The starting design is a 67-residue minibinder that lays two helices and their connecting loop against a dinitrogenase iron-molybdenum cofactor biosynthesis domain-containing protein from Thermotogota. All structures and outcomes here are model predictions, not experimental results.

Target sequence: MARVAIPSVGKDLSSMVSDRFARAEYFIIYDTESGNVEVVENTIADAHGTGPKVVQSLVSKGVEYLIASNVGRNAFETLKAAGVKVYRFEGGTVQEAIDAFSEGRLEELTTFTREG

Starting binder sequence: NPKKRKLTPAEKAEKRLLLVFYLIALMTLERVEKEIEENGEPKDEDSNAPDLIEWAKEVYEQIKALQ

Here is the predicted structure of the unmutated complex.
Amino acid sequence: MARVAIPSVGKDLSSMVSDRFARAEYFIIYDTESGNVEVVENTIADAHGTGPKVVQSLVSKGVEYLIASNVGRNAFETLKAAGVKVYRFEGGTVQEAIDAFSEGRLEELTTFTREG
Amino acid sequence: NPKKRKLTPAEKAEKRLLLVFYLIALMTLERVEKEIEENGEPKDEDSNAPDLIEWAKEVYEQIKALQ
Repeated sequence: MARVAIPSVGKDLSSMVSDRFARAEYFIIYDTESGNVEVVENTIADAHGTGPKVVQSLVSKGVEYLIASNVGRNAFETLKAAGVKVYRFEGGTVQEAIDAFSEGRLEELTTFTREG
Repeated sequence: NPKKRKLTPAEKAEKRLLLVFYLIALMTLERVEKEIEENGEPKDEDSNAPDLIEWAKEVYEQIKALQ
């Protein structure tokens, strides 16, 4: 099992999934094996607003999956090159996204969702 | 000098991924610069050339630390 990143507007699993990937305030990293949750403040959004750098940061934390509502072209190409699989979730909380992912209810994205 | 020490398997995997990131940075920069020339701005709202250049430099330095 693996670590899953979810862009979030807040620190809690009850927080809404952010509609932005690289500019999300937080990433919640869920470890599917242990059930542990790590909350990461996205300091890159303030100083270095590039999707690829955010991807590198998440990969360095062992992230293998991303659950997101939107991913730009540059970020998506970097995720794909790093072997991170992306699943689409929109309109709910981080907990709801995790539940849907765990139950196999999310569809994998094979391309970016916004023209960079 | 860390440039010549033996790398662990994990460090070798890290170096290979960093090389992929470096290539991605260069290819993305070329595309973003063309988009700026054609449209006056990049299409990807989350990326711009100065930030990508800085990231490429950071990745390059990380690669050097593992040689």

On the binder's first helix, L17, F21 and I24 cover a patch formed by target T78, A81 and A82, while T28 and R31 meet target N74. The loop reaches target R20, A22 and N74. On the second helix, W55 rests against target P52 and K53, E58 forms a salt bridge with that lysine, and W55 and Q62 hydrogen-bond to target Q56.

The first mutant changes the binder from I to V at position 36 and D to G at position 51. I36 has no stable target contact, while D51, on the second helix, lies against target H48. The modelled interface improves, and this mutant becomes the running best. V36 stays out of contact, and the glycine only grazes target H48 and T50. Removing the aspartate may ease the approach to that target loop, but neither substitution can be credited alone.

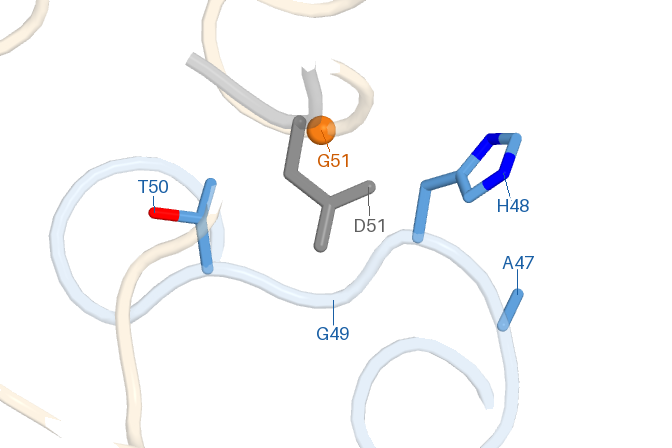
D to G at position 51 beside target A47, H48, G49 and T50, with the old side chain gray, the new residue orange and the target blue. Only one of the repeated predictions is pictured each time, with dashes for its possible hydrogen bonds; only those that persist from model to model count as bonds in the text.

Next comes E to P at position 45, where the binder's loop touches target R23 and hydrogen-bonds to it through the backbone. Predicted binding is about the same, so E45 stays. Proline keeps the backbone bond and meets target G116, suggesting that the glutamate side chain is dispensable.

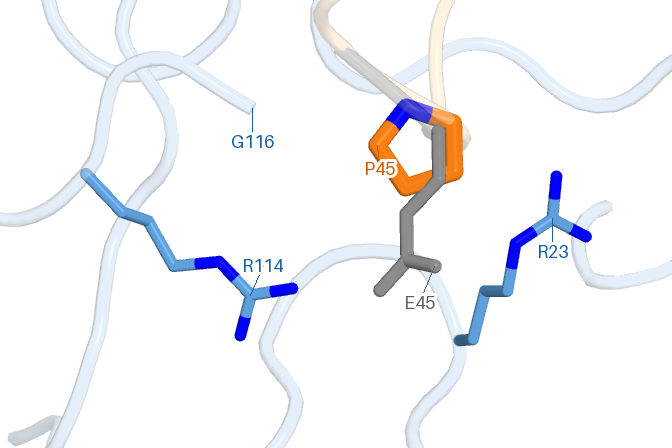
E to P at position 45, with target R23, R114 and G116.

On the second helix, P to V at position 50 replaces a residue lying against target H48. The modelled interface is essentially unchanged, and proline is retained. Valine touches the same histidine, so either small nonpolar side chain seems to serve.

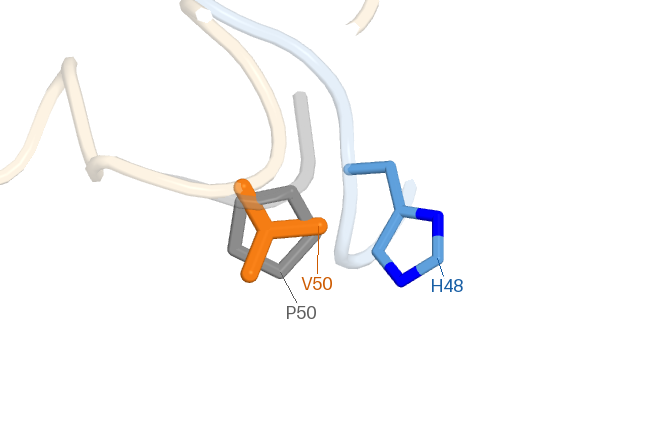
P to V at position 50, beside target H48.

N to Y at position 48 replaces a loop asparagine that hydrogen-bonds to the backbone of target G49. The substitution is computed to be unfavorable and is dropped. Tyrosine leans on target H48 without making that bond, and ring contact is probably a poor exchange for a short, well-placed amide.

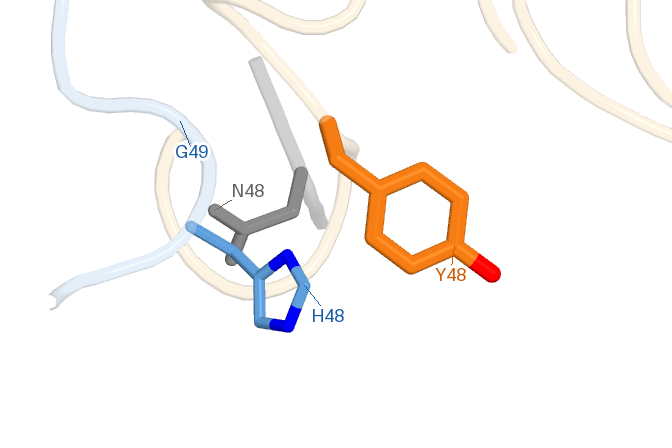
N to Y at position 48, with target H48 and G49.

F to Y at position 21 adds a hydroxyl to the binder ring that sits against target Q56, T78 and A82. Predicted affinity hardly moves, and F21 remains. Tyrosine holds on to target Q56 and T78 but loses A82, while binder D46 gains a backbone hydrogen bond to target T50. The site appears to accept either ring.

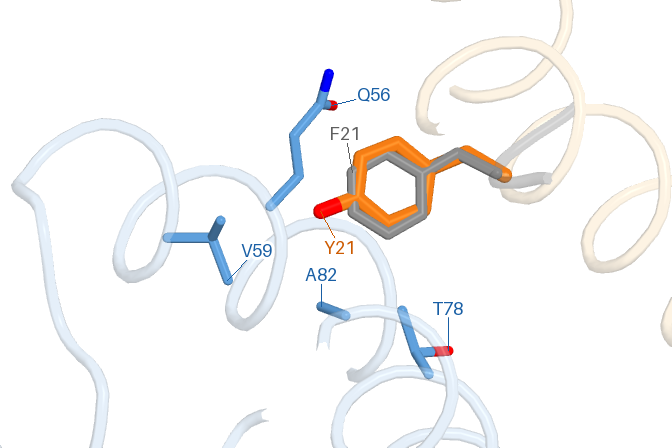
F to Y at position 21, among target Q56, V59, T78 and A82.

V to N at position 59 alters a second-helix residue that only brushes target Q56. This mutant is predicted to bind far more weakly and is set aside. It has no reliable bound arrangement, and so slight an original contact cannot explain the loss. Valine may instead support the binder's own hydrophobic packing, which a polar amide could disturb.

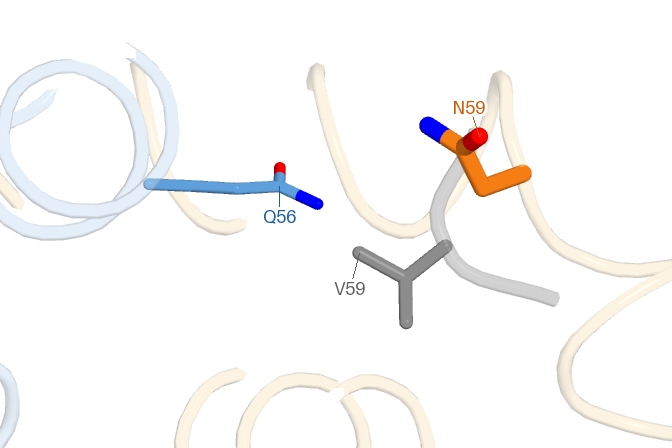
V to N at position 59, overlaid on the earlier design's pose near target Q56.

In the loop, D to N at position 46 removes the charge from a residue that touches target A22 and shares a backbone-to-backbone hydrogen bond with target G51. Predicted binding holds level, and D46 stays. Asparagine makes no lasting target contact, while binder I24 picks up target A81. The negative charge itself seems not to be essential.

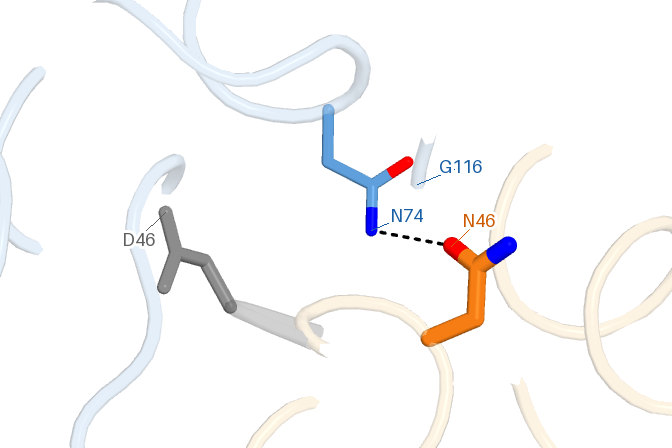
D to N at position 46, with the old binder laid onto the new pose near target N74 and G116.

D to H at position 46 puts a ring in place of the same aspartate, next to target A22 and G51. The modelled interface deteriorates, so the running best stands. Histidine finds no steady partner, and binder R31 loses a salt bridge to target E77. Since asparagine also gives up the local contacts without penalty, histidine's size or shape is the likelier cause.

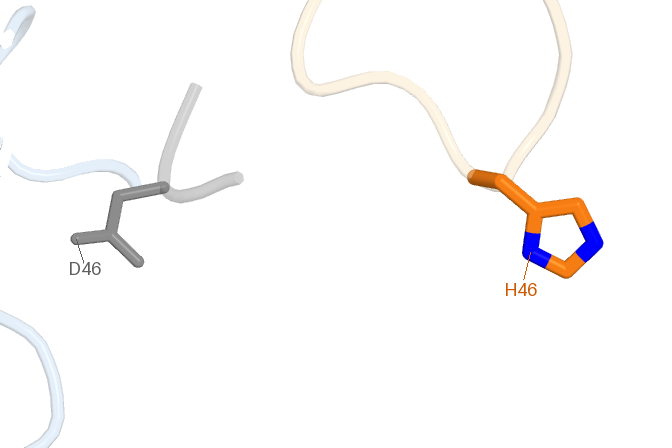
D to H at position 46, with the old binder laid onto the new pose and no target residue close enough to draw.

On the first helix, I to L at position 24 reshapes a side chain resting on target T78. The substitution is expected to enhance affinity and joins the running best. Leucine lightly touches target E77, T78 and A81, and binder K43 now meets target E115. These light contacts do not clearly explain the gain, though leucine's greater preference for helices may help.

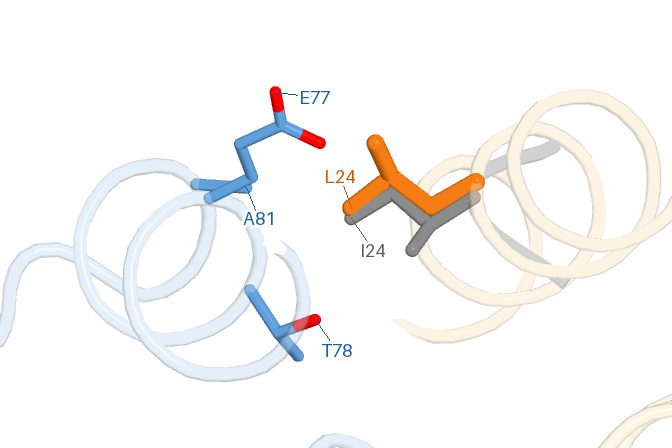
I to L at position 24, facing target E77, T78 and A81.

A double mutant combines D to Q at position 46 with V to S at position 59. In the running best, binder D46 contacts target A22 and G51 and forms a salt bridge with target R23, while binder V59 skims target Q56. Predicted binding is much weaker, and neither substitution is kept. The binder cannot be placed with confidence. The effects are inseparable, though the result echoes the earlier polar replacement of its V59.

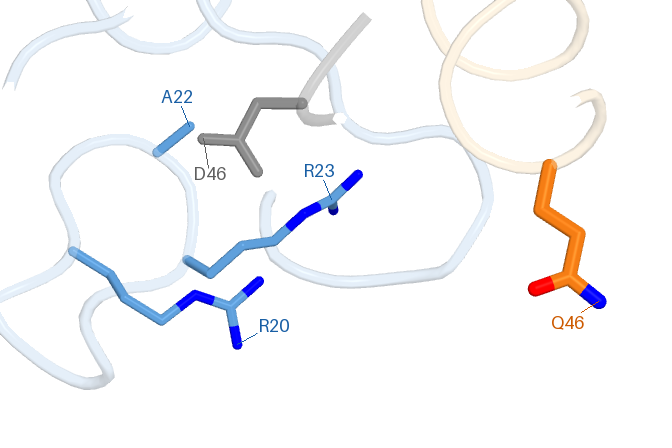
D to Q at position 46, overlaid on the earlier design's pose beside target R20, A22 and R23.

W to Q at position 55 removes the indole that covers target P52 and K53 and hydrogen-bonds to target Q56. The change is computed to be highly unfavorable and is discarded. No dependable pose emerges. Glutamine can donate a hydrogen bond, but probably cannot replace a broad ring lying over proline and the hydrocarbon part of lysine.

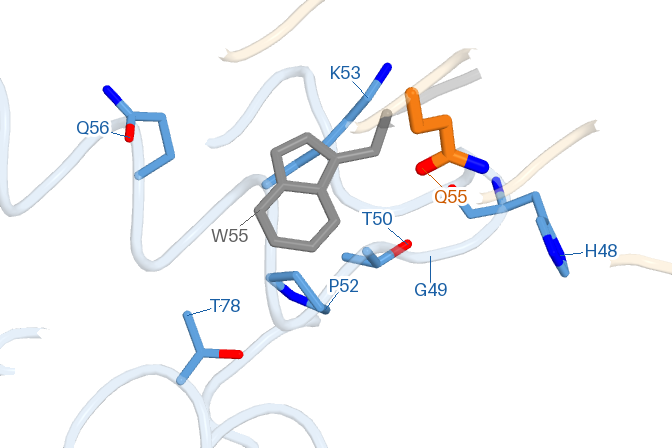
W to Q at position 55, with target residues including P52, K53, Q56 and T78.

D to Y at position 44 replaces a loop residue hydrogen-bonded to the backbone of target N74. Expected affinity is little changed, and D44 is kept. Tyrosine hydrogen-bonds to target R73 and lies against it and F112, while binder D46 shifts from target A22 to G72 and N74. The links from binder R31 to target E77 and binder K43 to target E115 disappear, so gains and losses plausibly cancel.

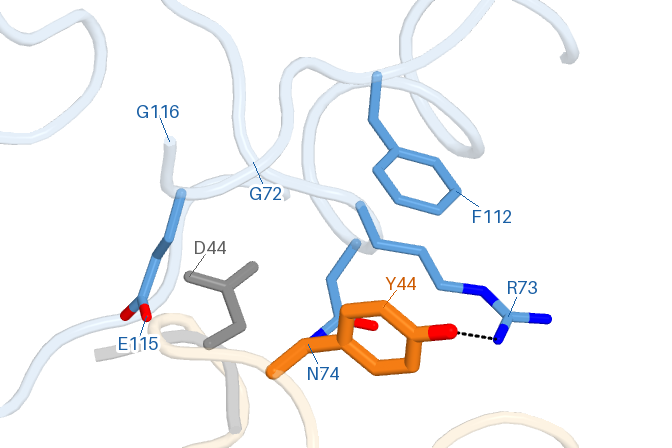
D to Y at position 44, with target residues including R73, N74 and F112.

Another mutant pairs K to G at position 43 with N to M at position 48. Binder K43 touches target E115, and binder N48 hydrogen-bonds to the backbone of target A47 and G49. The modelled interface deteriorates sharply, and the pair is rejected. Glycine has no stable contact, methionine lies against target H48, G49 and N74, and binder T28, D44 and D46 all lose contacts. A looser loop or the missing amide could be responsible, but the pair does not tell us which.

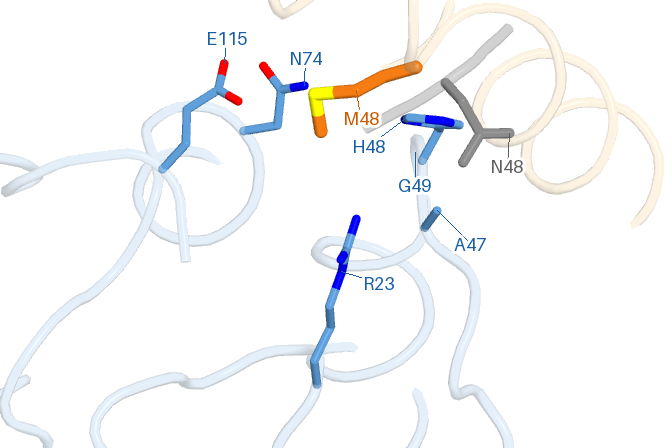
N to M at position 48, with target residues including A47, H48, G49 and N74.

W to V at position 55 puts a small hydrophobic side chain where the indole meets target P52, K53 and Q56. It is expected to reduce affinity greatly, so tryptophan stays. With no trustworthy pose there are no new contacts to read, but nonpolar character alone appears insufficient.

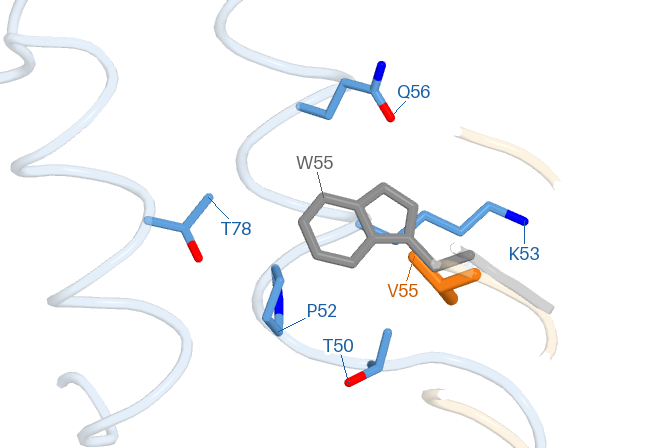
W to V at position 55, overlaid on the earlier design's pose near target T50, P52, K53, Q56 and T78.

W to T at position 55 offers a hydroxyl and a methyl to the tryptophan's partners, target P52, K53 and Q56. Predicted binding is far weaker, and the running best is unchanged. The binder's placement is again uncertain. Glutamine, valine and threonine differ in polarity, so their shared shortcoming is probably the lack of a large, flat ring.

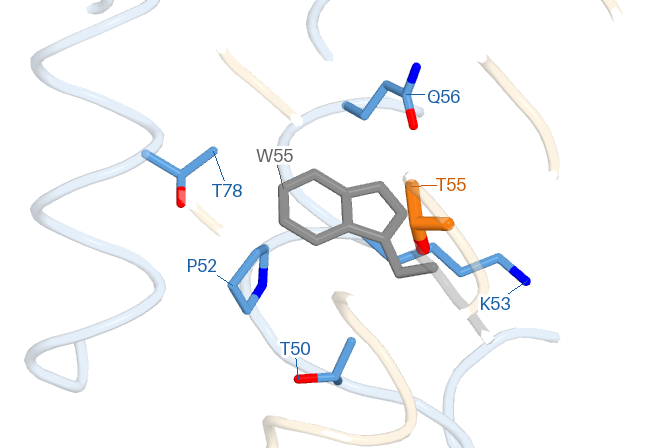
W to T at position 55, overlaid on the earlier design's pose near target T50, P52, K53, Q56 and T78.

T to Q at position 28 lengthens a first-helix residue that rests against target N74. The mutant is predicted to bind more tightly and becomes the running best. Glutamine preserves that contact and adds hydrogen bonds to target E77 and the backbone of target N74, probably because its amide reaches groups that threonine cannot. Elsewhere, binder D44 gains contact with target G72, and binder W55 with target T78.

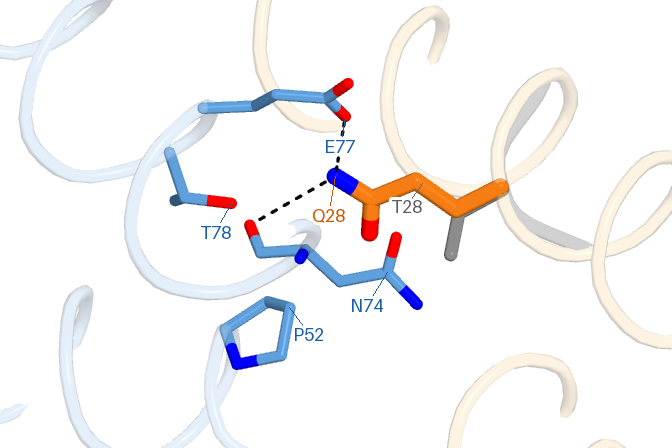
T to Q at position 28, with target P52, N74, E77 and T78.

D to I at position 46 brings a branched hydrocarbon to the loop site that touches target A22 and bonds to the backbone of target G51. The substitution is computed to be unfavorable and is not adopted. Isoleucine contacts target A22, R23 and T50, but the backbone bond is gone, and binder D44 loses its hold on target G72, R73 and N74. As with histidine, a bulkier residue may unsettle interactions beyond its own.

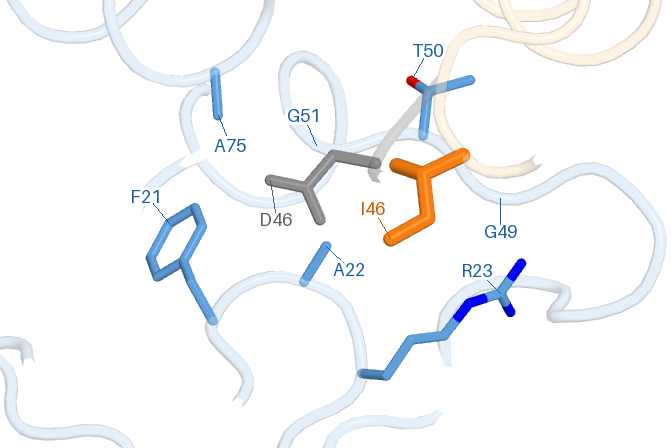
D to I at position 46, with target residues including A22, R23, T50 and G51.

The best design overall carries I to L at position 24, T to Q at position 28, I to V at position 36 and D to G at position 51. Its predicted binding is far stronger than that of the starting design, and its interface is modelled with confidence.

Final binder sequence: NPKKRKLTPAEKAEKRLLLVFYLLALMQLERVEKEVEENGEPKDEDSNAPGLIEWAKEVYEQIKALQ

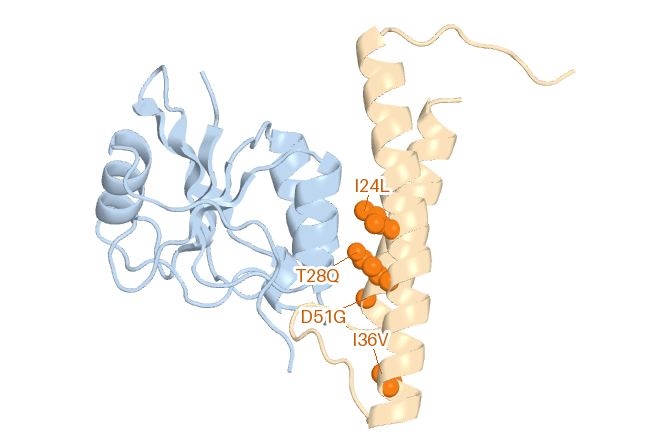
The whole final complex, with the target pale blue, the binder pale orange and the side chains that differ from the start as orange spheres.

Against this target, the predictions favor nonpolar cover for its helices, with well-placed polar groups alongside. Binder position 55 calls for tryptophan, spanning target P52, K53 and T78 and bonding to Q56, while binder E58 and Q62 supply polar partners for target K53 and Q56. On the first helix, L17 and an aromatic ring at 21 cover the target's T78 and A82 patch, and leucine is preferred to isoleucine at 24. Glutamine at 28 joins binder R31 in engaging target N74 and E77.

In the binder's loop, the predictions favor short polar side chains: asparagine at 48, and aspartate or asparagine at 46. Glycine at 51 and valine at 36 are supported only as a pair, while positions 44, 45 and 50 each tolerate the alternative tried. The changes to avoid are bulkier residues at binder positions 46 and 48, a polar replacement for the binder's V59, and a smaller, nonaromatic side chain in place of W55.